# Mutating a minibinder against an Alphaproteobacteria nucleotidyltransferase

The surface covered on this Alphaproteobacteria nucleotidyltransferase was a mostly helical patch, edged by loops, where small side chains sat among tyrosines and leucines. A 64-residue minibinder lay across it with its second and third helices.

Target sequence: MTLEQDLLRRVRSGPTNASLLYAISAMGLPQGALVAGAVVQAVWNGLQRQPVDAGVKDYDIFYYDPDLSEAAEQKVQAELRALYPYLTLDIRNQARVHLWYEARFGVPCAPIASVLDGIGRFPVACTCVGISGEGEVLAPYGLEALYAGRLAANPACPDPTAFAAKAASYRERWPWLRLEGDQASSSSESQ

Starting binder: MTEEEEELLELLKEIIKNFKTKQVLRLFKLLVKAGLPDVATEVSADAAEQKIERGESGSDDDDN

All structures and binding outcomes here were computed, not measured. Mutations always belong to the binder, and each variant was compared with its parent, the best design up to that point.

## F28W+S57T

F28W+S57T made for an essentially unchanged binder in the prediction. The larger ring in helix 2 kept target L83 and Y84 and also reached Y22 and A23, but binder T21 lost target Y22. Position 57 gave up a faint contact with target E134. Neither mutation was kept.

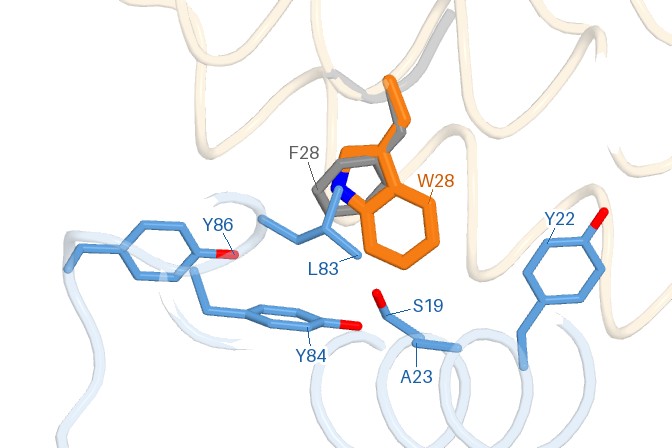
F28W near target Y22, A23, L83 and Y84, with the old side chain gray, the new one orange and target residues blue. Here and below, any dashes link polar atoms that lie close in one sampled model; the discussion ignores those that don't recur across predictions.

## A48F

The A48F variant was predicted to associate far more readily than the parent. Alanine in helix 3 had touched only target Y22, whereas phenylalanine also covered A18 and L21, probably filling hydrophobic space a methyl group left open. Binder A45 gained target A18, and binder E49 formed a salt bridge with target R12 as I52 loosened its contact there. This became the parent.

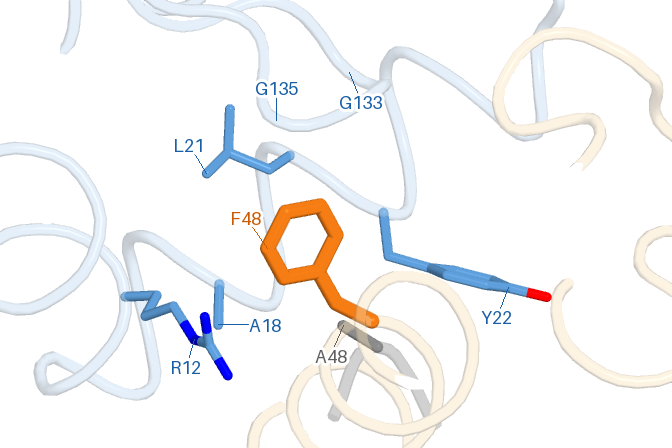
A48F with target R12, A18, L21 and Y22.

## P37K

Predicted affinity was maintained following P37K. Lysine rested against target Y86 as proline had, perhaps through its aliphatic stem, and was not retained.

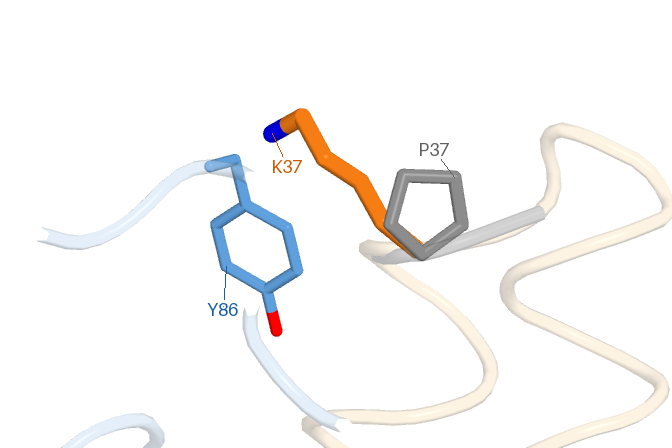
P37K beside target Y86.

## F48H+I52H

Binding-wise, the F48H+I52H variant was heavily impaired in the model. H48 still covered target A18, L21 and Y22, and both histidines hydrogen-bonded to target R12, but binder E49 lost its salt bridge. Polar rings may have been poor substitutes for hydrophobic side chains, though their effects could not be separated. The pair was dropped.

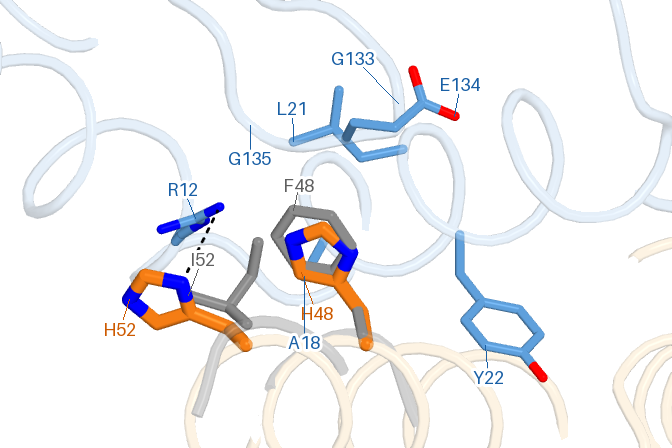
F48H+I52H with target R12, A18, L21 and Y22.

## S44E+A45S

Following S44E+A45S, the complex was predicted to be much less stable, and no reliable binding arrangement emerged. In the parent, S44 hydrogen-bonded to target S19 while A45 sat against target P15 and A18. A long, charged glutamate might not have fitted there, or serine might have been too polar. Both were discarded.

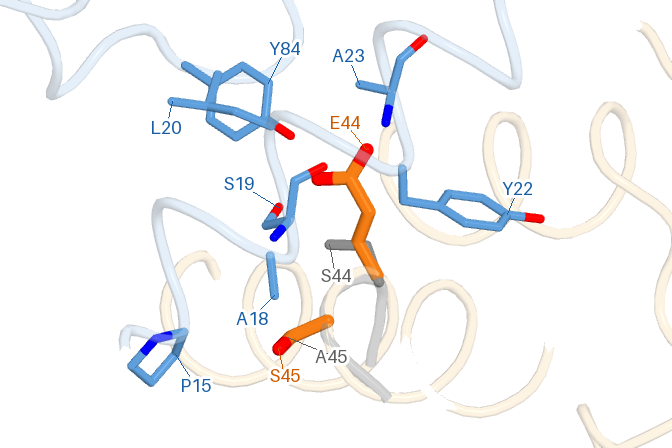
S44E+A45S overlaid on the parent's pose, near target P15, A18 and S19.

## L25I

The L25I variant's predicted binding paralleled the parent's. Isoleucine kept target A26 and added Y22, but reshaping this hydrophobic contact brought no clear benefit, so leucine stayed.

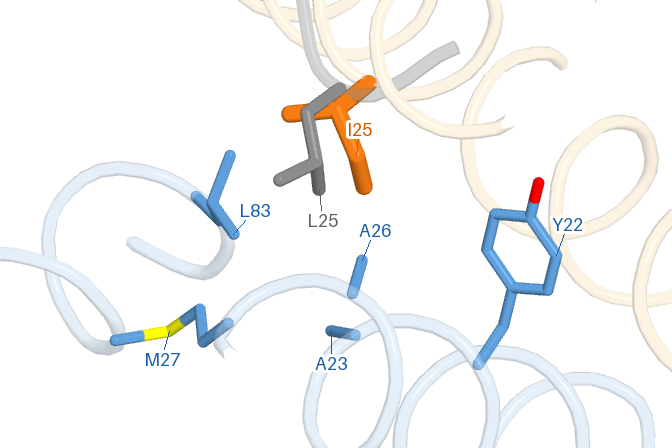
L25I near target Y22 and A26.

## G58R

G58R left the binder about as good as before in the prediction. Neither glycine nor arginine made lasting contact with the target from this position late in helix 3, and glycine remained.

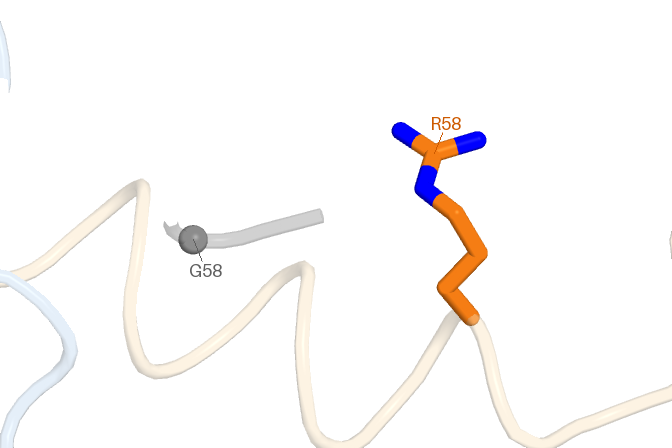
G58R, with the parent overlaid on the variant's pose and no target residue close enough to draw.

## I52K

The I52K variant was expected to associate much less readily than the parent. Isoleucine had only grazed target R12, E134 and G135, while lysine hydrogen-bonded to the E134 backbone. Those contacts did not explain the drop, although losing hydrophobic bulk and placing a positive charge near target R12 might both have mattered. Lysine was rejected.

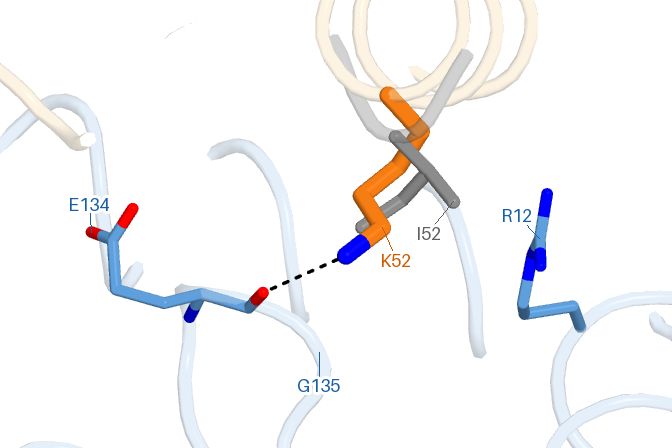
I52K with target R12, E134 and G135.

## G58S

Computed affinity held roughly steady following G58S. Like arginine, serine found no stable partner on the target, and the parent stood.

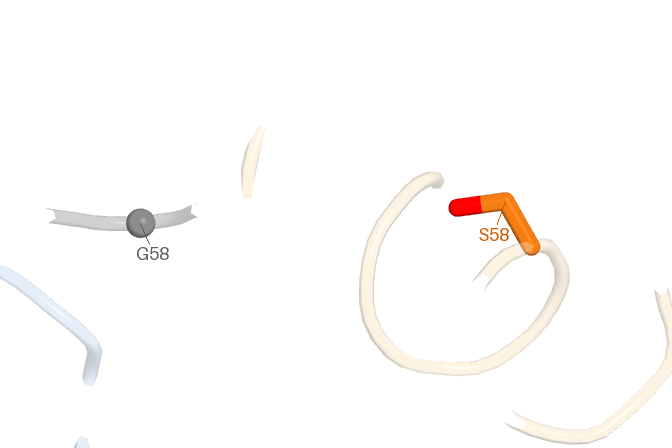
G58S, with the parent superimposed on the variant's pose and no target residue within drawing range.

## V32I

For modelled binding, the V32I variant was effectively unchanged. The extra carbon let this helix 2 residue reach target L83 as well as P85, but valine apparently sufficed and was kept.

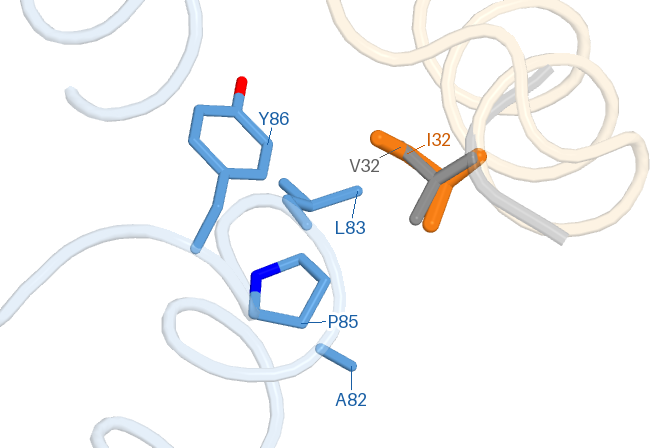
V32I near target L83 and P85.

## V24F+S59A

Following V24F+S59A, the predicted complex was about equally stable. Phenylalanine leaned on target Y22 just as valine had, and binder K51 gained a contact with that ring. Position 59 stayed out of steady contact. Unlike at 48, the new aromatic reached no additional target residues, and the pair was left behind.

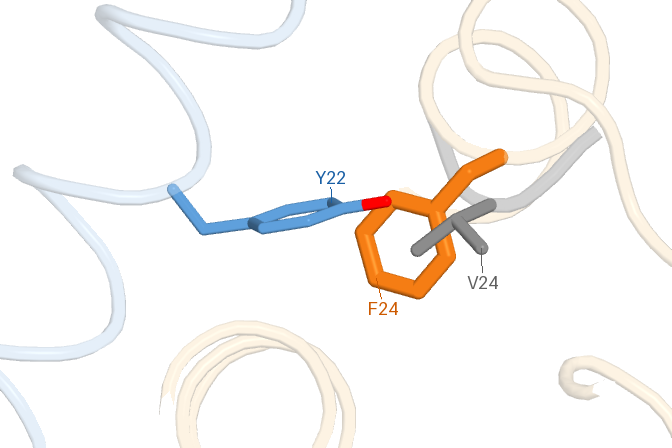
V24F beside target Y22.

## P37V+A47P

The P37V+A47P variant greatly underperformed the parent in predicted binding, and its placement on the target was uncertain. Originally, P37 touched target Y86 and A47 touched target Y22. Proline lacks the backbone NH needed within a helix, making A47P the likelier culprit, especially as position 37 had accepted lysine. Neither mutation was tested alone, and neither was kept.

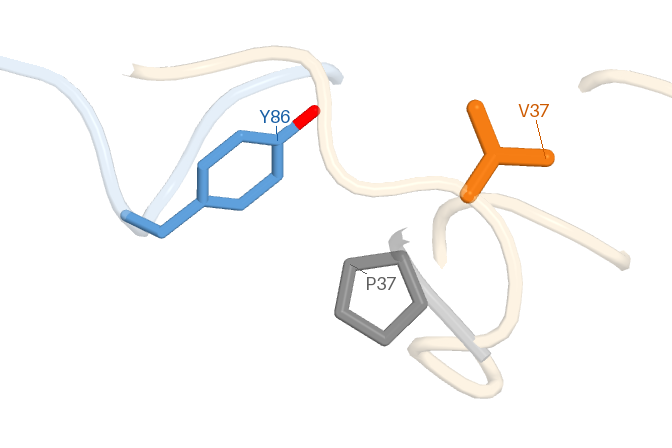
P37V overlaid on the parent's pose, beside target Y86.

## E42Q

E42Q produced a comparable binder in the model. Glutamine lay against target P15 as glutamate had, suggesting that the charge mattered little. Glutamate stayed.

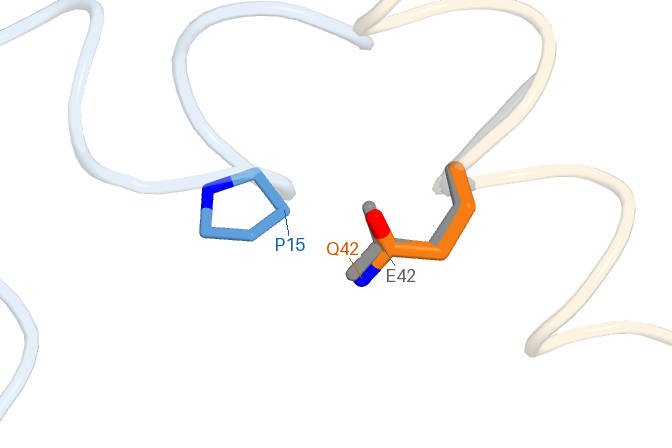
E42Q beside target P15.

## I52A

The I52A variant was predicted to associate far less readily than the parent. Alanine kept a faint contact with target R12 but lost E134 and G135. Since alanine adds no charge, repulsion could not explain every loss at this position. Isoleucine's hydrophobic bulk may have supported binder F48, one helical turn away, though the target contacts did not establish that. Isoleucine remained.

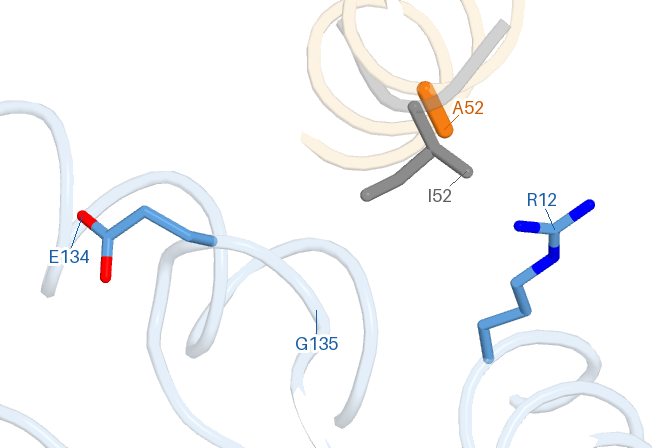
I52A with target R12, E134 and G135.

## T21R+D61W

Expected affinity was maintained following T21R+D61W. Arginine in helix 2 kept target A26, added Y22 and hydrogen-bonded to target S25. Tryptophan brought a previously unengaged loop position against that same serine. The extra contacts gave no net advantage, and neither mutation went forward.

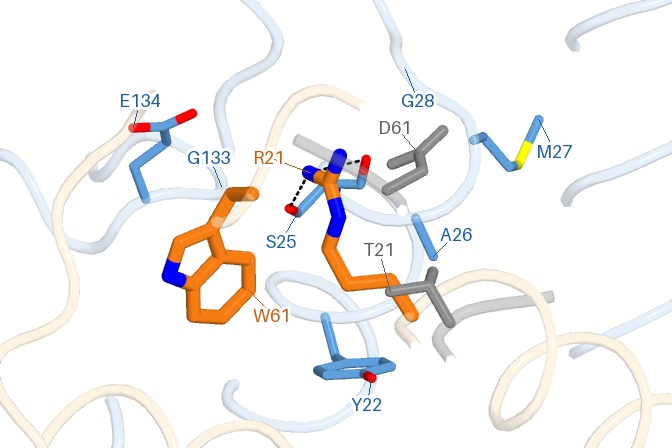
T21R+D61W near target Y22, S25 and A26.

## T21S+F28K

In binding terms, the T21S+F28K variant was predicted to be unchanged. Serine touched target Y22 as well as A26, while lysine preserved the packing on target L83 and Y84 and hydrogen-bonded to S19. Binder L25 also gained target Y22 and A23, and binder I52 settled against target R12. Position 28 apparently did not require a ring in this pairing, but the parent stood.

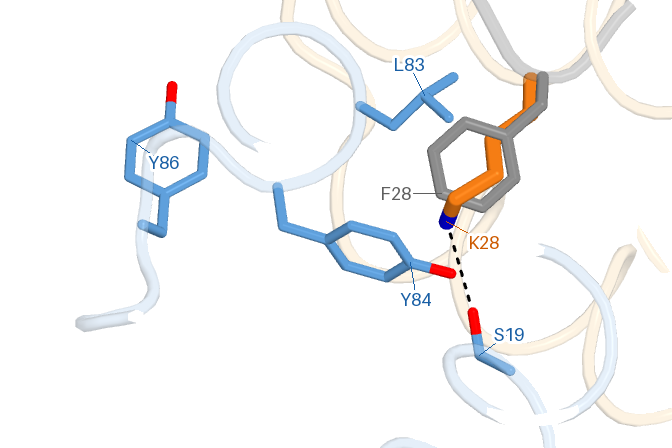
F28K with target S19, L83 and Y84.

## E42Y

Following E42Y, the modelled complex was about as stable as the parent's. Even tyrosine contacted only target P15, suggesting a tolerant position with little more to reach. It was not adopted.

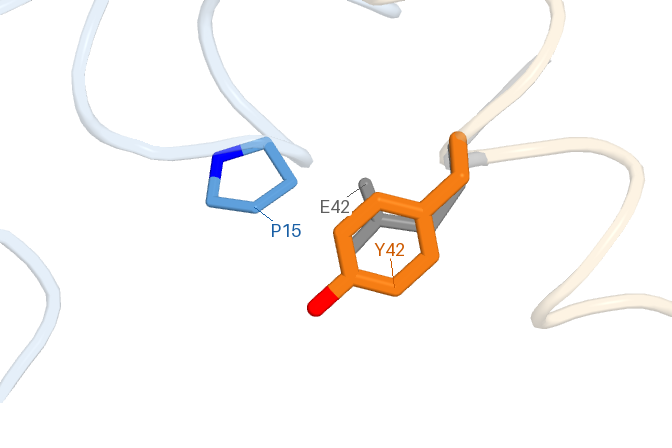
E42Y beside target P15.

## F28H+K29R

The F28H+K29R variant outperformed the parent in predicted binding. Histidine retained the packing on target L83 and Y84 and added a hydrogen bond to the L83 backbone. Arginine stayed against target L83 but lost lysine's salt bridge to target E79. Binder L25 gained target A23, and binder A45 gained target S19. A ring that could both pack and hydrogen-bond plausibly suited this spot, but neither mutation could be credited alone. Both were carried forward.

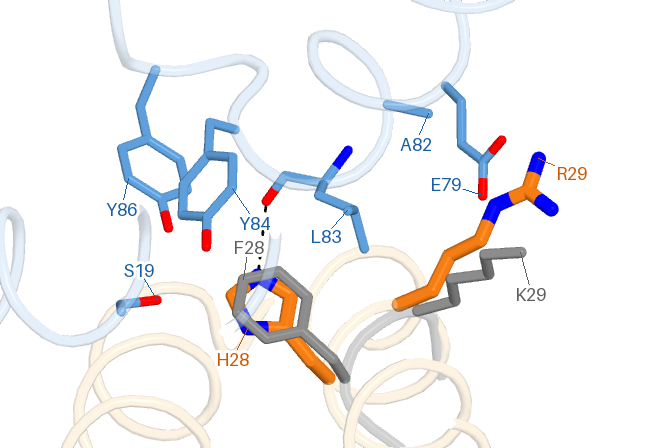
F28H+K29R with target E79, L83 and Y84.

## What this target wants from a binder

The best design was F28H+K29R+A48F, predicted with a confident interface and far better binding than the start.

Final binder: MTEEEEELLELLKEIIKNFKTKQVLRLHRLLVKAGLPDVATEVSADAFEQKIERGESGSDDDDN

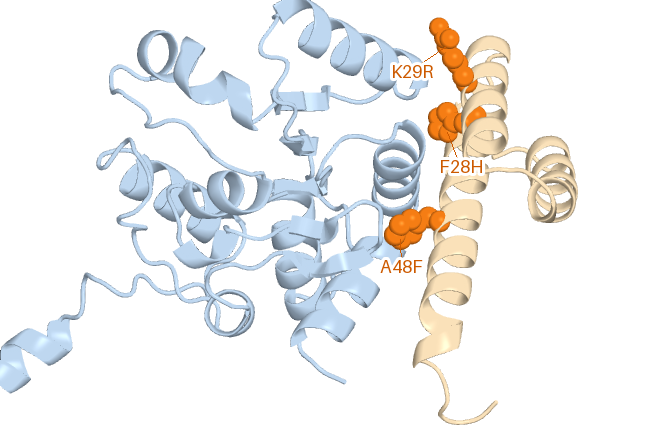
The final complex, with the target pale blue, the binder pale orange and the mutated side chains as orange spheres.

Above all, the predictions favored a large hydrophobic ring at binder position 48, covering target A18, L21 and Y22. They also favored keeping isoleucine at 52, despite its modest contacts. Nearby, binder E49 and E56 formed salt bridges with target R12 in the final model.

Along helix 3, the favored design kept small residues at 44, 45 and 47 against target P15, A18, S19 and Y22. Binder T41, S44 and K51 hydrogen-bonded to target Y86, S19 and S25, respectively. On helix 2, the predictions preferred H28 together with R29 at target L83 and Y84, flanked by hydrophobic residues at 24, 25 and 32.

Positions 37, 42 and 58 accepted the single mutations tried without predicted benefit, and extra contacts often changed nothing. The mutations to avoid, by these predictions, were lysine or alanine at 52, paired histidines at 48 and 52, S44E+A45S, and P37V+A47P with its proline inside helix 3.